User: The target is a DUF1840 domain-containing protein from Gammaproteobacteria, possibly just one domain of it, and the binder is a nanobody.

Target sequence: MVTFKTNSHRNIDMFTGDAHAMLKLMGLSTTVPSALRAEDVPAALERLQQAIENIQTPPQTMEPDEAEEEGDEADKPIALKTRAEPLIGLLATAARANEHVIWE

Starting nanobody: QVQLVESGGGLVQPGGSLRLSCAASGFTFSRAFMYWVRQAPGKGPEWLSHMQPFTGGAKYTDSVKGRFTISRDNAKNTLYLQMNSLKPDDTAVYYCVAEDFSSRGVEYWGQGTQVTVSS

Computed backbone of the complex, before any changes:
Amino acid sequence: MVTFKTNSHRNIDMFTGDAHAMLKLMGLSTTVPSALRAEDVPAALERLQQAIENIQTPPQTMEPDEAEEEGDEADKPIALKTRAEPLIGLLATAARANEHVIWE
Amino acid sequence: QVQLVESGGGLVQPGGSLRLSCAASGFTFSRAFMYWVRQAPGKGPEWLSHMQPFTGGAKYTDSVKGRFTISRDNAKNTLYLQMNSLKPDDTAVYYCVAEDFSSRGVEYWGQGTQVTVSS
């Protein structure tokens, strides 16, 4: 479980596998814990949104909880986009407020 | 009662090295964005380097890249600046600055340590 935090938004919890997938889509290291400075948040948000919008085939990821989603393999791109929405909300809030983001 | 106390400054010849330390207390050091800032006489502050929270990626301004190395020891609540190949232009007061993630826009400054590079 990875928790994303910024000052002006509620915490967003994700399974570690989902968090790693989101970090990769943002072009960031999958190292946890880590952080984004406020000045880097808008670009990371844009990279995530573009990657989610442009997914034609999901990346192959071996996440600890993928077994729970094995029956939804055909819906994997839609499920990833849906699971990204809470984090997108947090990043958008941080970008608007010029706030740092950490995850741990 | 945030405190940042810099040490390790002094007089050094051109080409020499110094290691600055910043002892921190009163906040969660591992979650803080840490900075080294210097101010030469008659100039505005120059933000030299920063280190991200936790295990921390570091970034540097061009004037010190390759010569200075920022590091942190979260177990000791201490930030370091290793300064190599010092030049007279590096003469300044060096400040440790902390920005806690949860206190947006609030920066805590140490009192600074003088570095003088002179032959």
């Amino acid at each position: 479980m990875v928790t994303f935090k910024t000052n002006s938004h509620r915490n967003i919890d994700m399974f570690t596998g989902d968090a790693h997938a989101m970090l990769k889509l943002m072009g960031l290291s999958t190292t946890v814990p880590s952080a984004l400075r406020a000045e880097d948040v808008p670009a990371a948000l844009e990279r995530l949104q573009q990657a989610i919008e442009n997914i034609q085939t999901p990346p192959q990821t071996m996440e600890p909880d993928e077994a729970e989603e094995e029956g939804d393999e055909a819906d994997k791109p839609i499920a990833l986009k849906t699971r990204a929405e809470p984090l997108i909300g947090l990043l958008a809030t941080a970008a608007r407020a010029n706030e740092h983001v950490i995850w741990e | 009662q945030v405190q940042l106390v810099e040490s390790g400054g002094g007089l050094v010849q051109p080409g020499g090295s110094l290691r600055l330390s910043c002892a921190a207390s009163g906040f969660t050091f591992s979650r803080a964005f840490m900075y080294w800032v210097r101010q030469a006489p008659g100039k505005g502050p120059e933000w030299l380097s920063h280190m991200q929270p936790f295990t921390g990626g570091a970034k540097y301004t061009d004037s010190v890249k390759g010569r200075f190395t920022i590091s942190r020891d979260n177990a000791k609540n201490t930030l370091y600046l290793q300064m190599n190949s010092l030049k007279p232009d590096d003469t300044a007061v060096y400040y440790c600055v902390a920005e806690d993630f949860s206190s947006r826009g609030v920066e805590y400054w140490g009192q600074g340590t003088q570095v003088t590079v002179s032959s």

Where is the binding site?

Reply: It covers the target's strand residues K5, S34 to L36, V101, I102 and E104, plus its loop residues T6, N7, T31, P33, R37, E99 and H100. Numbering runs sequentially along each chain, with no antibody scheme. All structures and binding effects here are computed, not measured.

User: Say we engineer F to W at position 101 into the binder. Gain, loss, or no real change in binding?

Reply: A predicted gain. In CDR3, W101 rests against the target's K5, T6 and I102, as F101 does, and its larger ring probably covers that patch more fully. The binder's R104 also shifts from target E99 toward A38 and H100. This variant becomes the running best.

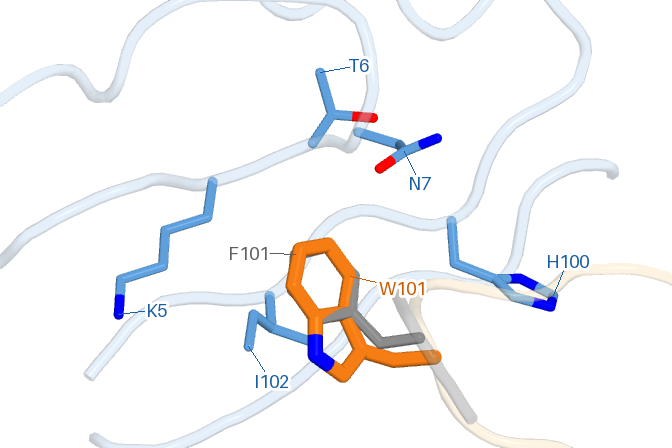
F to W at binder position 101 beside target K5, T6 and I102, with the old side chain gray, the new one orange and target residues blue. Throughout, dashed lines are the polar contacts of just the one model drawn; only those that persist from model to model count as bonds in the text.

User: Imagine a binder that differs from the running best only by R to H at position 31 and F to S at position 33. How does its affinity compare?

Reply: Predicted affinity is far lower. In the running best's CDR1, R31 forms a salt bridge with target E104, despite lying near the positive K5, and F33 lies against target R37 and H100. The variant has no reliable pose. Losing the charge, the ring or both could be responsible.

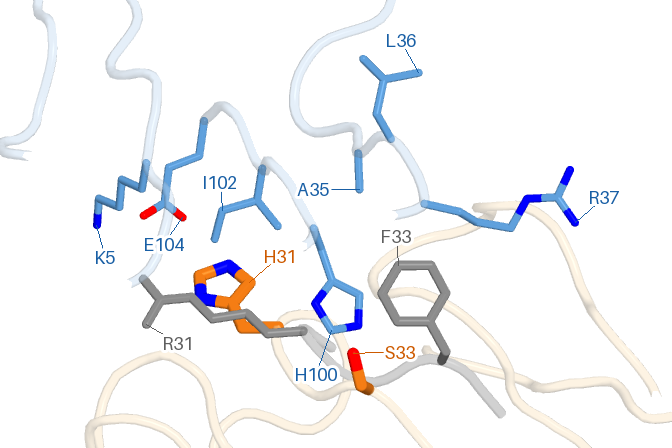
R to H at binder position 31 and F to S at position 33, with target K5, R37, H100 and E104.

User: Compare R to K at position 104 with the running best. Which binds more tightly?

Reply: Neither; the predictions look equivalent. The binder's R104, in CDR3, touches target A38, N98 and H100 and hydrogen bonds to the N98 backbone. Lysine keeps the packing without that bond, so the bond seems dispensable. Arginine stays for now.

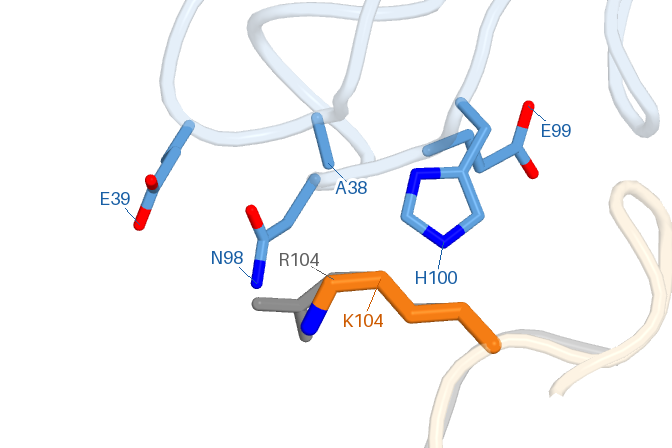
R to K at binder position 104, near target A38, N98 and H100.

User: Say we put in R to F at position 104. Gain, loss, or no change?

Reply: A large predicted loss. The variant cannot be placed on the target with confidence. A bulky, rigid ring may fit poorly where arginine lies along target A38, N98 and H100.

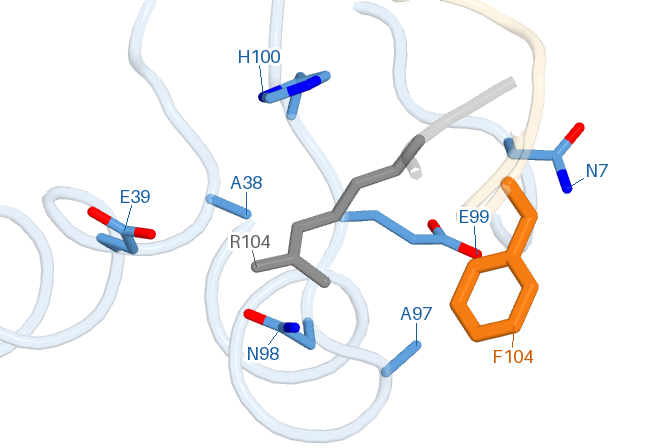
R to F at binder position 104, near target A38, N98 and H100.

User: Imagine only W to Y at position 101. What happens to affinity?

Reply: It is predicted to fall. Tyrosine meets the same target residues, K5, T6 and I102. Elsewhere, the binder's F33 picks up target L36, while its Q52 loses a hydrogen bond to the target's A35 backbone. With phenylalanine also behind tryptophan, this patch appears to favor the broader ring system, so W101 stays.

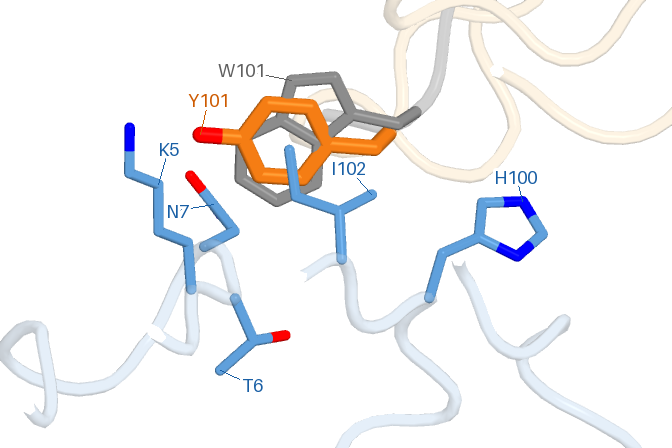
W to Y at binder position 101, beside target K5, T6 and I102.

User: Which binds more tightly, the variant with F to V at position 33 or the running best?

Reply: The running best, by a wide predicted margin. Valine yields no dependable pose. It is still hydrophobic, but probably too short to replace the flat face that phenylalanine presents to target R37 and H100.

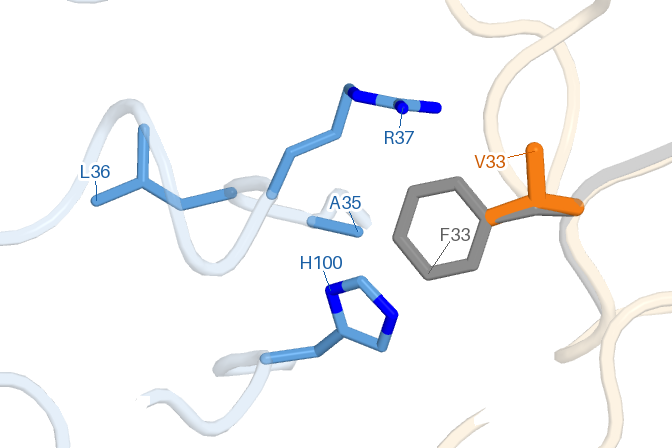
F to V at binder position 33, laid onto the earlier design's pose, with target A35, L36, R37 and H100.

User: Say we introduce Y to L at position 35. Does binding change?

Reply: The prediction is a loss. The binder's Y35, in CDR1, hydrogen bonds to target R37, whereas leucine makes no lasting target contact. The missing bond may contribute, but the ring could also support neighboring binder side chains. Tyrosine stays.

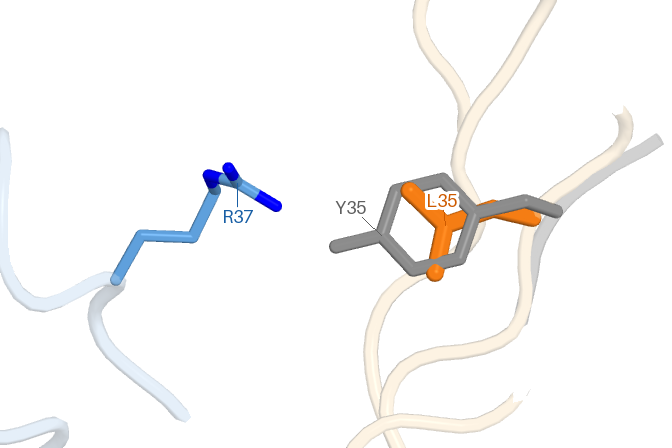
Y to L at binder position 35, with target R37.

User: Imagine P to F at position 53 as the sole difference. How does affinity compare?

Reply: Modelled affinity is much lower. The compact P53 in CDR2 sits against target A35, and with phenylalanine no convincing pose emerges. The ring may crowd the target's strand, or the loop may need proline to hold its shape.

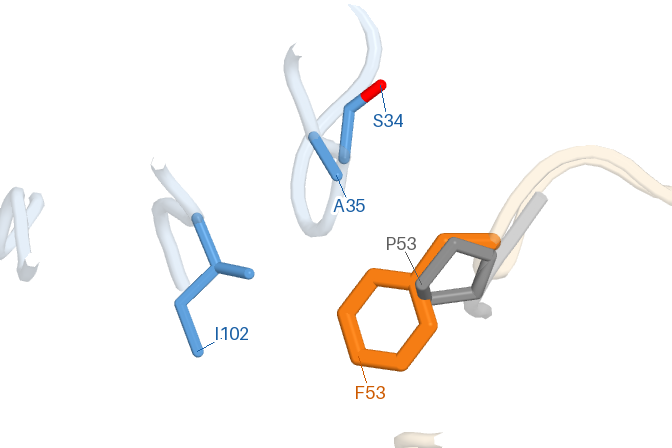
P to F at binder position 53, near target S34, A35 and I102.

User: Compare a variant carrying F to W at position 54 and W to Q at position 101 with the running best. Which is tighter?

Reply: The running best is predicted to be far tighter. Its F54, in CDR2, contacts target P33, S34 and I102, and its W101 covers K5, T6 and I102. The variant's placement is uncertain. Both rings flanking target I102 change together, so crowding at 54 cannot be separated from lost packing at 101.

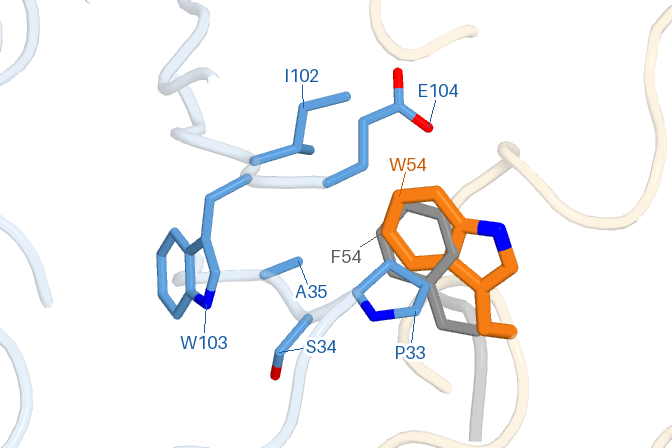
F to W at binder position 54, near target P33, S34 and I102.

User: Say we make F to G at position 33. Gain, loss, or neither?

Reply: A large computed loss, without a trustworthy pose. Glycine leaves no side chain to meet target R37 and H100, and it may also loosen CDR1.

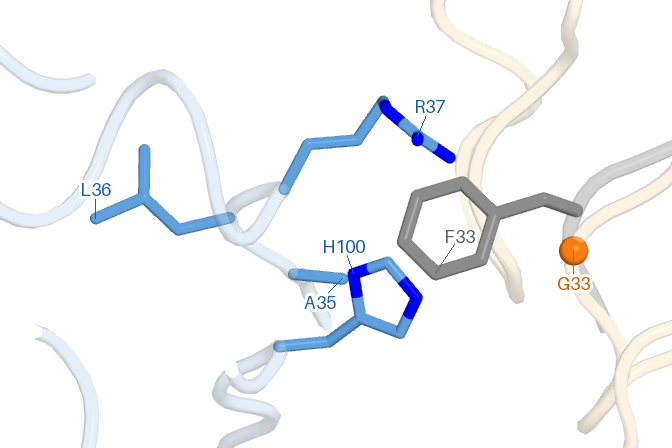
F to G at binder position 33, with target A35, L36, R37 and H100.

User: Imagine just S to N at position 102. Higher, lower or comparable affinity?

Reply: Comparable, according to the prediction. Both serine and asparagine at this CDR3 position only graze target N7, so there seems little to gain or lose. Serine stays.

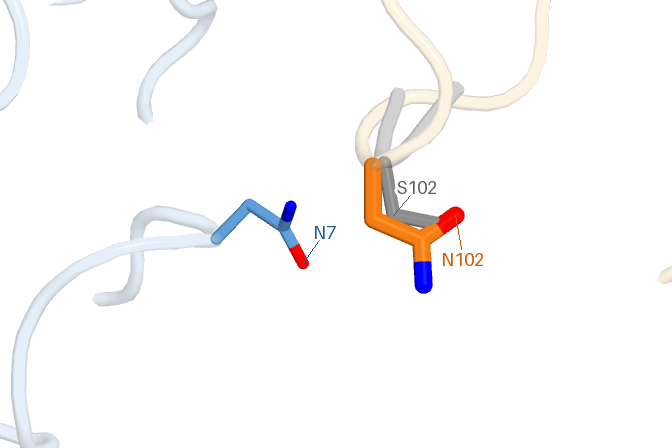
S to N at binder position 102, near target N7.

User: Between D to H at position 100 and the running best, which binds more tightly?

Reply: They are predicted to bind about equally. The binder's D100, in CDR3, merely brushes the target's H100, and its replacement has no consistent contact. The hydrogen bond from binder Y35 to target R37 also disappears, suggesting that this bond alone does not explain leucine's result at 35. Aspartate stays.

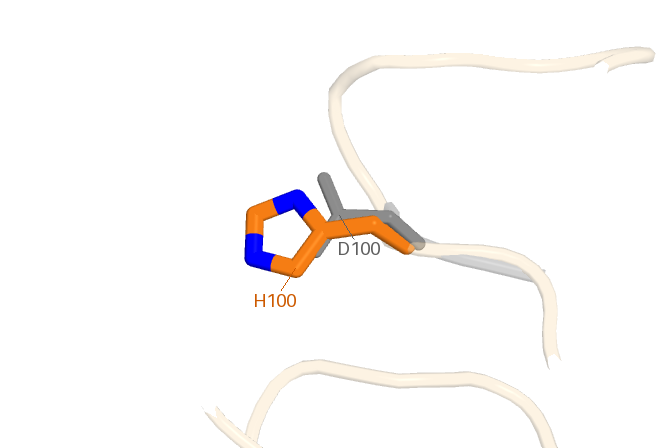
D to H at binder position 100, with no target residue close enough to be drawn.

User: Say we combine R to Q at position 31 with S to T at position 102. Gain, loss, or no change?

Reply: A large predicted loss. Neutral glutamine gives up the salt bridge to target E104 and only skims I102 and E104. Threonine, like serine, hardly reaches target N7. The lost bridge is the likelier cause, though neither mutation is tested alone.

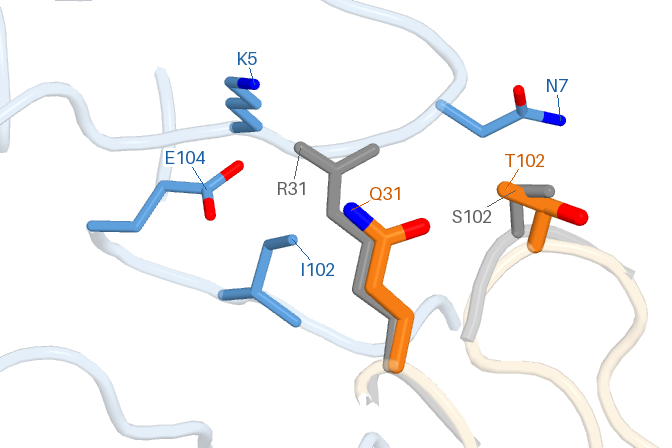
R to Q at binder position 31 and S to T at position 102, with target K5, N7, I102 and E104.

User: Imagine changing only F to E at position 33. How does affinity compare?

Reply: It is expected to be far lower. Glutamate could in principle pair with target R37, yet no credible pose results. A negative charge apparently cannot replace the ring's packing against target R37 and H100.

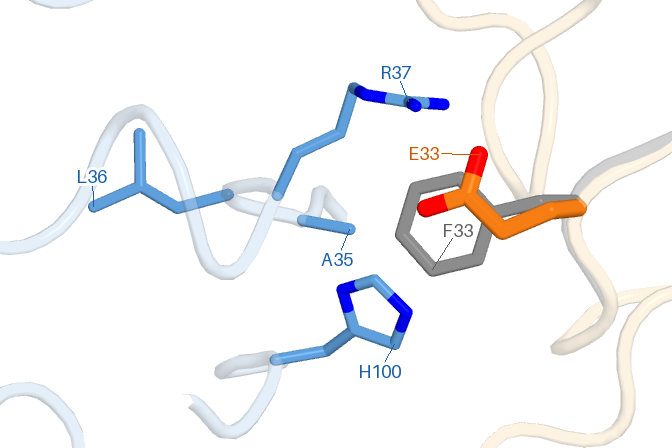
F to E at binder position 33, laid onto the earlier design's pose, with target A35, L36, R37 and H100.

User: Compare F to I at position 29 plus R to P at position 104 with the running best. Which is tighter?

Reply: The variant is predicted to be tighter. Binder position 29, in CDR1, makes no sustained target contact with either residue. P104 trades arginine's contacts with target A38, N98 and H100 for packing against target N7 and E99. The binder's T55 now reaches target S34, and its R31 no longer sits close to the like-charged target K5. Proline may stiffen CDR3 and isoleucine may adjust CDR1, but the credit cannot be divided. Both mutations enter the running best.

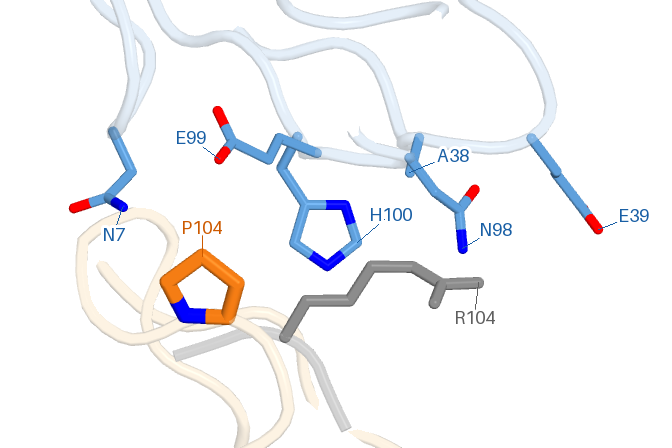
R to P at binder position 104, near target N7, N98, E99 and H100.

User: Say we engineer Q to L at position 52. Gain, loss, or no real change?

Reply: A predicted gain. Q52, in CDR2, hydrogen bonds to the target's A35 backbone, while leucine instead leans on target R37. The binder's F33 adds contact with target I102, and its Y35 loses the hydrogen bond to R37. Nonpolar packing, plausibly along the arginine's hydrocarbon stem, seems to outweigh the lost bonds. Leucine is carried forward.

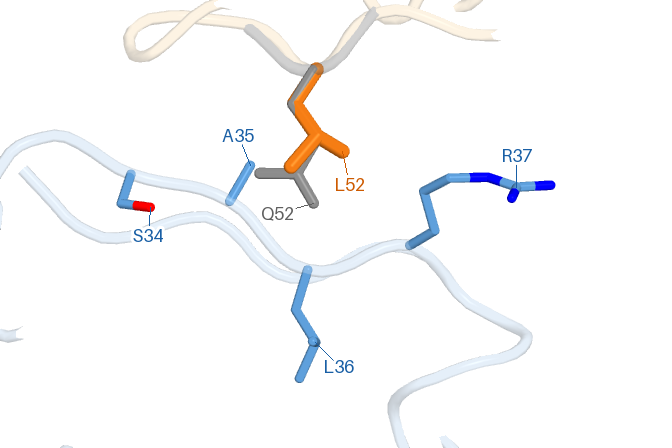
Q to L at binder position 52, near target A35 and R37.

User: Which design is best overall, and what does this target want from a binder?

Reply: The best carries F to I at position 29, Q to L at position 52, F to W at position 101 and R to P at position 104. It is predicted to bind far better than the start, with a confidently modelled interface.

Final nanobody: QVQLVESGGGLVQPGGSLRLSCAASGFTISRAFMYWVRQAPGKGPEWLSHMLPFTGGAKYTDSVKGRFTISRDNAKNTLYLQMNSLKPDDTAVYYCVAEDWSSPGVEYWGQGTQVTVSS

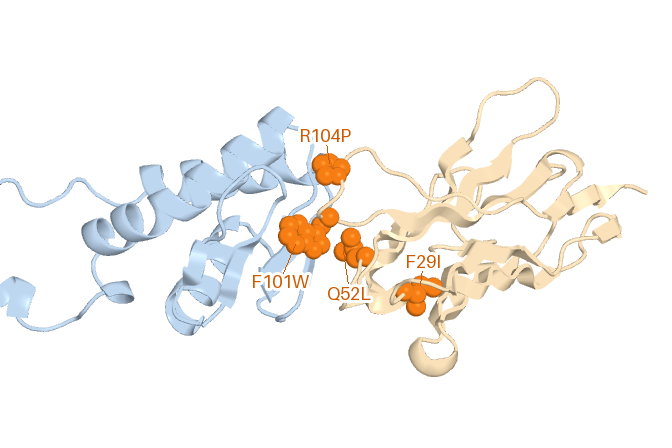
The final complex, with the target pale blue, the binder pale orange and the side chains that differ from the start as orange spheres.

The predictions favor broad rings around target I102: the binder's F33, which also meets A35, R37 and H100; its F54, over P33 and S34; and its W101, over K5 and T6. Against target R37 they favor nonpolar leucine at binder position 52, with compact proline at 53 beside target A35. A positive side chain at binder position 31 appears to suit target E104, though that evidence comes from paired mutations. The best design also keeps hydrogen bonds from binder H50 to target R37 and from binder E99 to target H100, neither probed by mutation.

At the edge, binder positions 100 and 102 tolerate histidine and asparagine respectively, and 104 accepts arginine, lysine or, alongside I29, proline. The predictions argue against small or acidic residues at binder position 33, phenylalanine at 53 or 104, leucine at 35, and smaller rings at 101.